# Tuning a minibinder against a bacterial EndoU nuclease domain

The target, an EndoU nuclease domain-containing protein from Bacillaceae: MKHIYHGEINWRGEAVGYHHESMMGGKIILGTEKKPDSNGVYEAKVEVEGKEKTFKSSFFPKEWDRVQVLQAINEAFENKKYIKGNRYSGVSASGIPIIICLNKKGTIITAFPVYKGG

The starting binder, 94 residues long: QSFAEIARRIREEGLSVRQAATLLRRLLESHPGALRVFVALELPEEFGPGAPVVELSRQSLIDLLESYEDQEDDDPADRRTLENMAEALAAVLQ

Predicted starting complex, target first:
Amino acid sequence: MKHIYHGEINWRGEAVGYHHESMMGGKIILGTEKKPDSNGVYEAKVEVEGKEKTFKSSFFPKEWDRVQVLQAINEAFENKKYIKGNRYSGVSASGIPIIICLNKKGTIITAFPVYKGG
Amino acid sequence: QSFAEIARRIREEGLSVRQAATLLRRLLESHPGALRVFVALELPEEFGPGAPVVELSRQSLIDLLESYEDQEDDDPADRRTLENMAEALAAVLQ
């Protein structure tokens, strides 16, 4: 498999917290999902151990599989622009804004879509 | 010092991003073994309100903490993220 499809992103998939419902292990609070935006990105509340409050988290489109998520992240990585600290912003081919956190070596720690709905 | 105490110090004593990240990394390194934890990553105000929740492995946590130790900015969102991380680690490890 080619390096750009497989290497850093697919290989780091376990370490890259995909923002897809299948990765959340039941922490999404039922009934809190907002309507998907024009890109299919949606938002829901998530509970976290040790915190009193819940958090709004954004997710890639429900119908996407793992390959589509990784492809979108890779697409955004190719046009990423530095924002602040360890965070970069890029845009997938389908127009999803994606925030990417890089480690010191330039490898993706995690990435998540930006919800534009609302 | 515990993860919960580090969270308190971030919240009440105004630890910098760098200070908090160093303390958390040192304490996490003293807790070996497989680890996965959900952490809310607070976004800078430029991105609007939001705190996406991500699952992080031990190595991803170490990588993230090391990146915070190297950054020069002391952004309030990053302090909140480190507080969130400390609380999540307290819940899982302590």

The site centres on the target's strands and neighbouring loops. The binder's second strand makes backbone hydrogen bonds to target Ser57 and His19, near a greasy patch of Val46, Val48 and Phe55. A binder loop reaches Ile83, Ile99 and Phe112, while two helices meet Asn103, Ile109 and several lysines and arginines.

All structures and outcomes here come from comparing computed models, and none is measured. Each round alters the best design so far, called the template.

## Round 1: P52N

Binder Pro52, in the second strand, rests against target Phe112. With asparagine there, the modelled interaction gets stronger, and P52N enters the template.

Asn52 keeps the Phe112 contact and hydrogen bonds to target Ser58, including its backbone. Proline cannot donate hydrogen bonds, so these links probably explain the gain, even though binder Val53 loses its bond to His19 and Asp63 its salt bridge to Arg12.

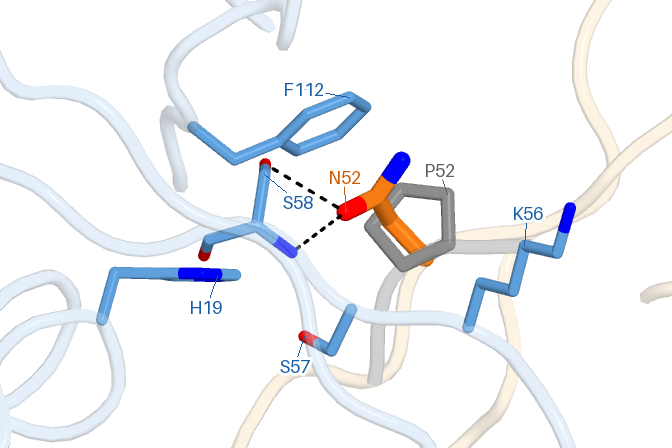
P52N near target Ser57, Ser58 and Phe112, with the old side chain gray, the new one orange and target residues blue. Here and below, any dashes link polar atoms that lie close in one sampled model; the text follows the consensus of the predictions, so the two can differ.

## Round 2: D63V

Binder Asp63, in the third helix, lies against target Asn103 and Ile109. Valine brings a large predicted loss.

Val63 only grazes those residues, and binder Asn52 loses its bonds to Ser58. A branched, nonpolar side chain seems a poor stand-in for the carboxylate.

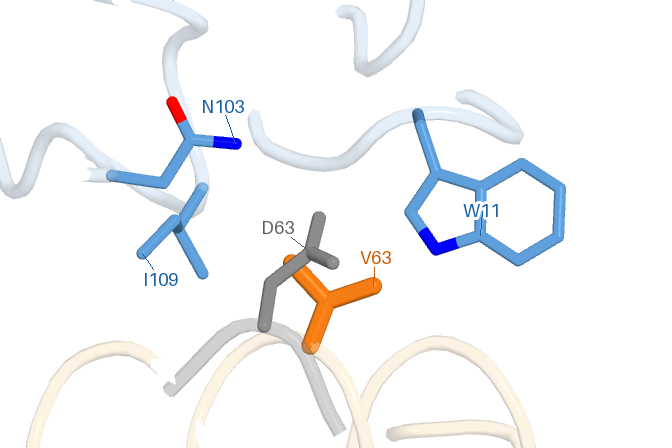
D63V with target Trp11, Asn103 and Ile109.

## Round 3: F38V

In the binder's first strand, Phe38 touches target Tyr18 and Lys27. Shrinking it to valine leaves predicted binding about level, so the template stays.

Val38 keeps Tyr18 and trades Lys27 for Val48, suggesting that the ring is dispensable.

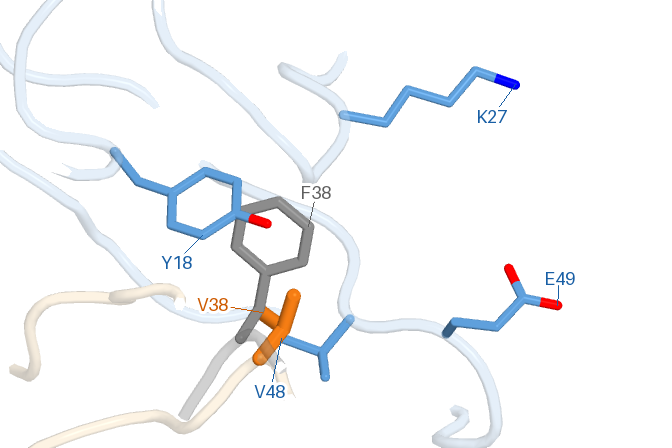
F38V among target Tyr18, Lys27, Val48 and Glu49.

## Round 4: V54D + D78Q

Binder Val54 sits against target His19, and Asp78, in the fourth helix, forms a salt bridge with target Arg87. The double variant is a far poorer predicted binder.

The model cannot place it reliably. Burying a charge at 54 could be costly, as could removing one at 78, but the two effects cannot be separated.

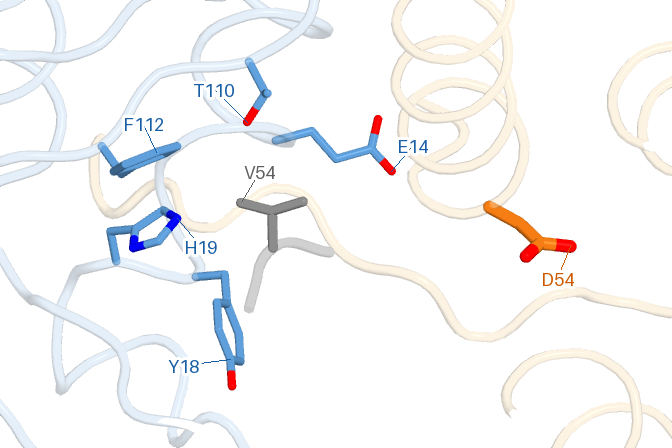
V54D laid onto the template's pose, near target His19, Thr110 and Phe112.

## Round 5: V37K

Binder Val37, in the first strand, only brushes target Glu49. Lysine makes the modelled interaction much weaker.

No dependable binding arrangement emerges, despite the nearby opposite charge. So faint a contact does not explain the loss; valine may instead support the binder's own fold.

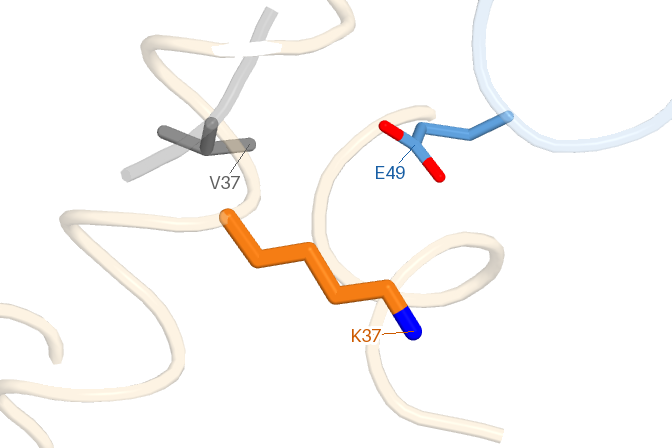
V37K overlaid on the template's pose beside target Glu49.

## Round 6: A51M + V53I

Binder Ala51 touches target Phe55. Binder Val53 nestles among Tyr18, Val46, Val48 and Phe55, with a backbone hydrogen bond to Ser57. Enlarging both gives a large predicted loss.

Met51 still meets Phe55. Ile53 keeps the backbone bond and both valines, but exchanges Tyr18 and Phe55 for Met24. The extra bulk may unseat the strand, though either substitution could be responsible.

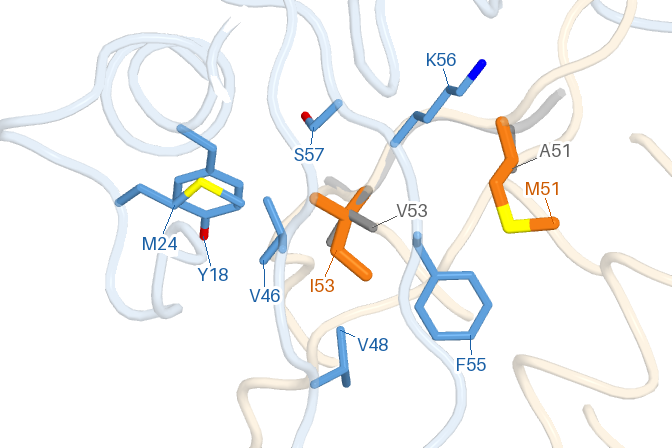
A51M and V53I with target Met24, Val46, Val48, Phe55 and Ser57.

## Round 7: L56N

Binder Leu56, in the second strand, has no consistent contact with the target. The asparagine variant is a much poorer predicted binder.

Its position on the target becomes uncertain. Interface contacts offer no explanation, but leucine may belong to the binder's hydrophobic core, where an amide would fit badly.

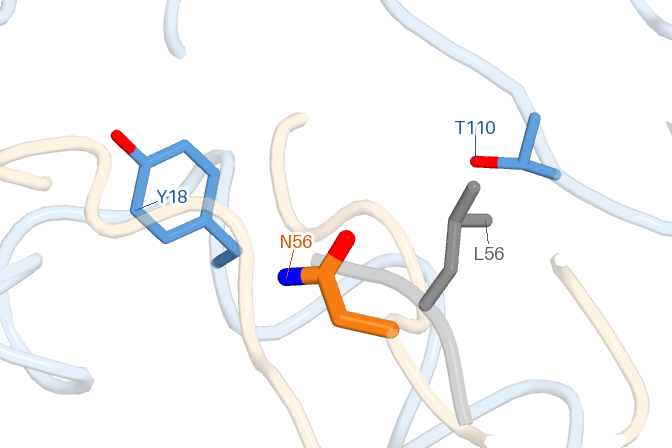
L56N laid onto the template's pose, with target Tyr18 and Thr110.

## Round 8: E42W

Binder Glu42, in the first strand, makes glancing contact with target Phe55. Tryptophan produces no clear predicted change and is not kept.

Trp42 forms a backbone hydrogen bond to target Arg87, and the second strand adds contacts with Lys56, Ser57 and Phe112. More contacts need not mean a better design.

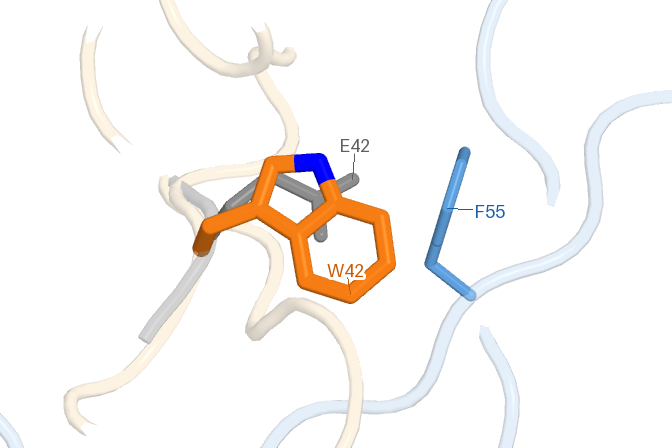
E42W beside target Phe55.

## Round 9: L41F

Binder Leu41 lightly touches target Thr110 and Phe112. With phenylalanine, the modelled interaction gets weaker.

The ring settles against target Cys101 and Thr110, while binder Asp63 loses contact with Asn103 and Ala91 with Glu49. Making room for it may nudge the helices out of place.

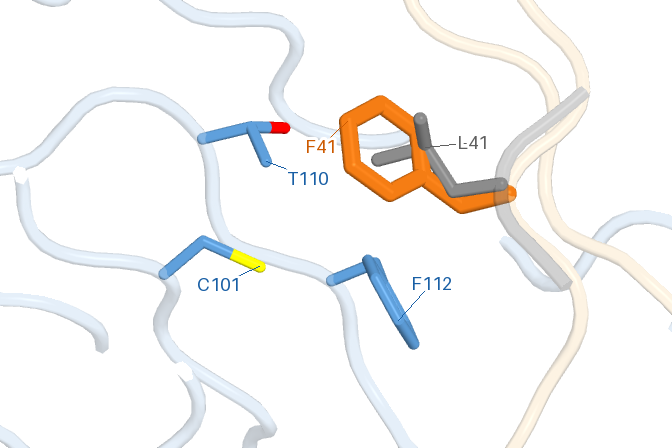
L41F with target Cys101, Thr110 and Phe112.

## Round 10: L56T

Binder Leu56, which makes no lasting target contact, now becomes threonine. The result is a large predicted loss.

As with asparagine, the model finds no convincing placement. Threonine usually suits strands, so the two results point to a need for hydrophobic bulk, perhaps to hold the binder together.

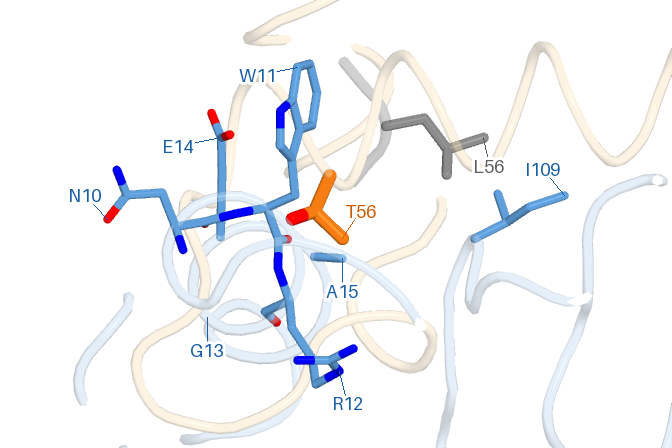
L56T overlaid on the template's pose, near target Asn10 through Ala15 and Ile109.

## Round 11: S60G + V92A

Binder Ser60, in the third helix, skims target Trp11 and Ile109, while Val92, in the fourth, skims Glu49. Trimming both leaves the modelled interaction essentially unchanged, and the pair is set aside.

Gly60 stays just within reach of Ile109, and Ala92 has no regular partner. Both original side chains appear to contribute little.

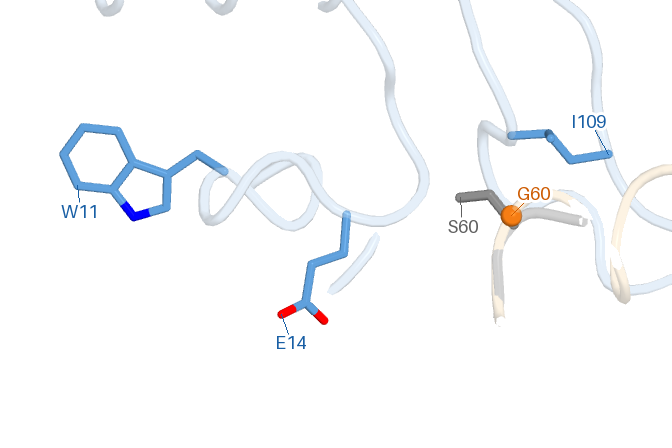
S60G with target Trp11, Glu14 and Ile109.

## Round 12: S60G + S67V

The substitution at binder Ser60, on the fringe of target Trp11 and Ile109, returns with one at Ser67, which hydrogen bonds to target Asn86. This variant is a better predicted binder, and both substitutions join P52N in the template.

Val67 gives up the hydrogen bond but fits against Asn86 and Asn103, and binder Asp73 gains a salt bridge to Lys84. Closer packing by valine is a plausible cause, since the previous pair containing S60G made no difference, but neither substitution is tested alone.

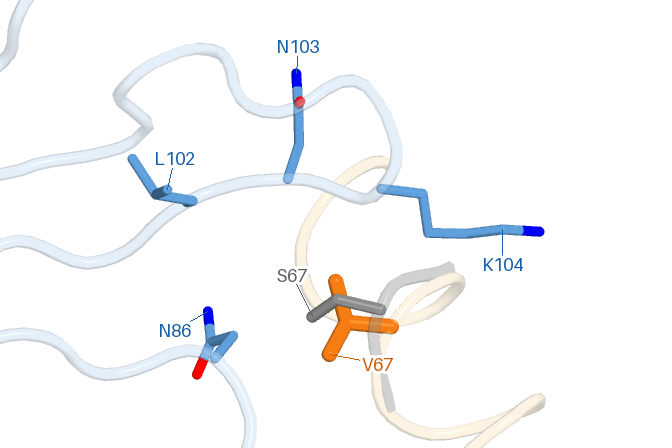
S67V among target Asn86, Leu102, Asn103 and Lys104.

## Round 13: F38Y

In the current template, binder Phe38 leans on target Met24 and Lys27. Adding a hydroxyl has little predicted effect, so phenylalanine remains.

Tyr38 touches Lys27 and Glu49. Together with the valine result, this suggests a forgiving position at the edge of the site.

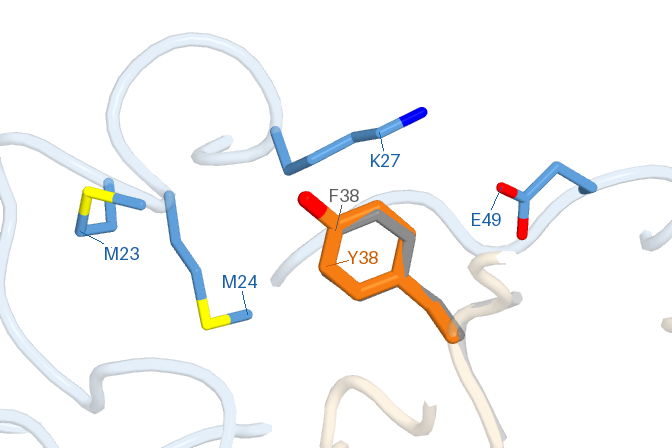
F38Y with target Met23, Met24, Lys27 and Glu49.

## Round 14: D63N

Binder Asp63 now hydrogen bonds to target Asn103 and also touches Ile109. Its neutral counterpart, asparagine, makes the modelled interaction far weaker.

Asn63 keeps Ile109 but leaves Asn103 to bond with target Glu14, and binder Asp73 loses its bridge to Lys84. Valine and asparagine both give up the close Asn103 contact, so the carboxylate itself probably helps position this helix.

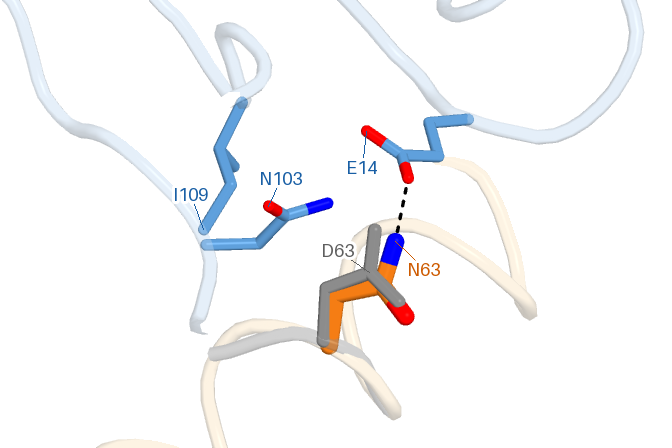
D63N with target Glu14, Asn103 and Ile109.

## Round 15: P49G

Binder Pro49, in a loop, has only a faint contact with target Lys56. Glycine is about neutral for predicted binding and is not adopted.

Gly49 has no consistent target partner, so neither that contact nor proline's rigidity seems important.

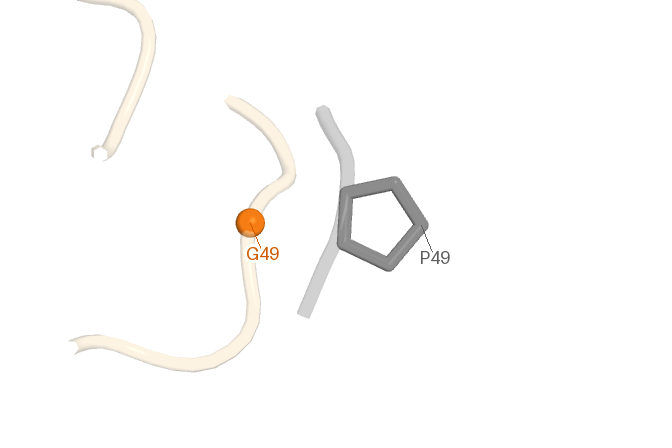
P49G, with no target residue close enough to be drawn.

## Round 16: F47E

In the same binder loop, Phe47 covers target Ile83 and Ile99. Glutamate causes a large predicted loss.

The model no longer settles on a trustworthy complex. A charged side chain facing two isoleucines would likely shed water without gaining a partner, while also forfeiting the ring's hydrophobic contact.

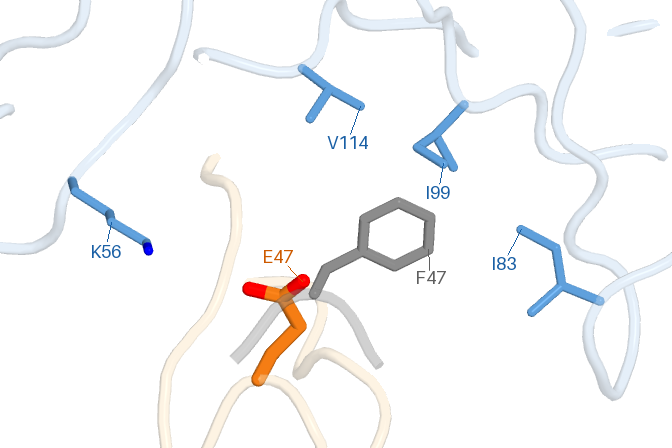
F47E laid onto the template's pose, with target Lys56, Ile83, Ile99 and Val114.

## Round 17: A51S

Binder Ala51 now sits at the margin of target Phe55 and Lys56. Serine yields a predicted gain and is kept.

Ser51 touches the same two residues just as lightly, so the contacts do not explain the improvement.

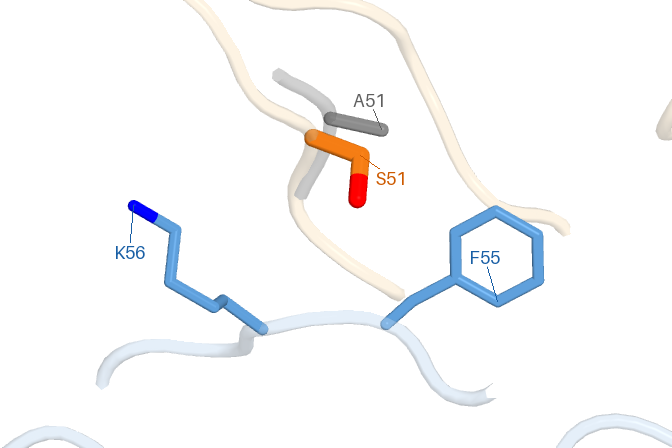
A51S beside target Phe55 and Lys56.

## What this target wants

The best design combines A51S, P52N, S60G and S67V. It is a far better predicted binder than the start, with a confidently modelled interface.

Its sequence: QSFAEIARRIREEGLSVRQAATLLRRLLESHPGALRVFVALELPEEFGPGSNVVELSRQGLIDLLEVYEDQEDDDPADRRTLENMAEALAAVLQ

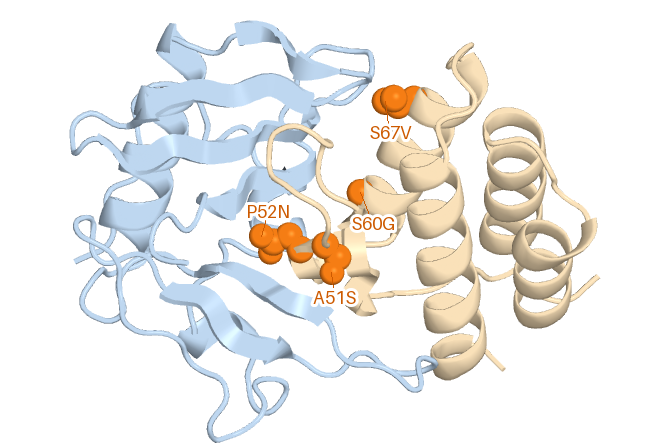
The final complex, with the target pale blue, the binder pale orange and side chains that differ from the start as orange spheres.

The predictions favor a closely fitted second strand in the binder. That means a small residue, preferably serine, at 51, and asparagine at 52 to hydrogen bond with target His19, Ser57 and Ser58. The valines at 53 and 54 cover Val46, Val48, Phe55 and Phe112, and are best retained, although each was changed only as part of a pair.

Elsewhere, they favor a hydrophobic ring at binder position 47 against target Ile83 and Ile99, aspartate at 63 against Asn103, and valine at 67, tested alongside Gly60. Acidic binder residues at 70, 75, 78 and 87 pair with target Lys104, Lys84, Arg87 and Lys51, respectively, though their individual value is untested. Binder positions 38, 42 and 49 tolerate the changes tried.

The models argue against putting a charge at binder position 47 or 37, removing the one at 63, or adding bulk at 41 or at 51 and 53 together. They also disfavor smaller polar replacements for Leu56, which appears to matter even without a direct hold on the target.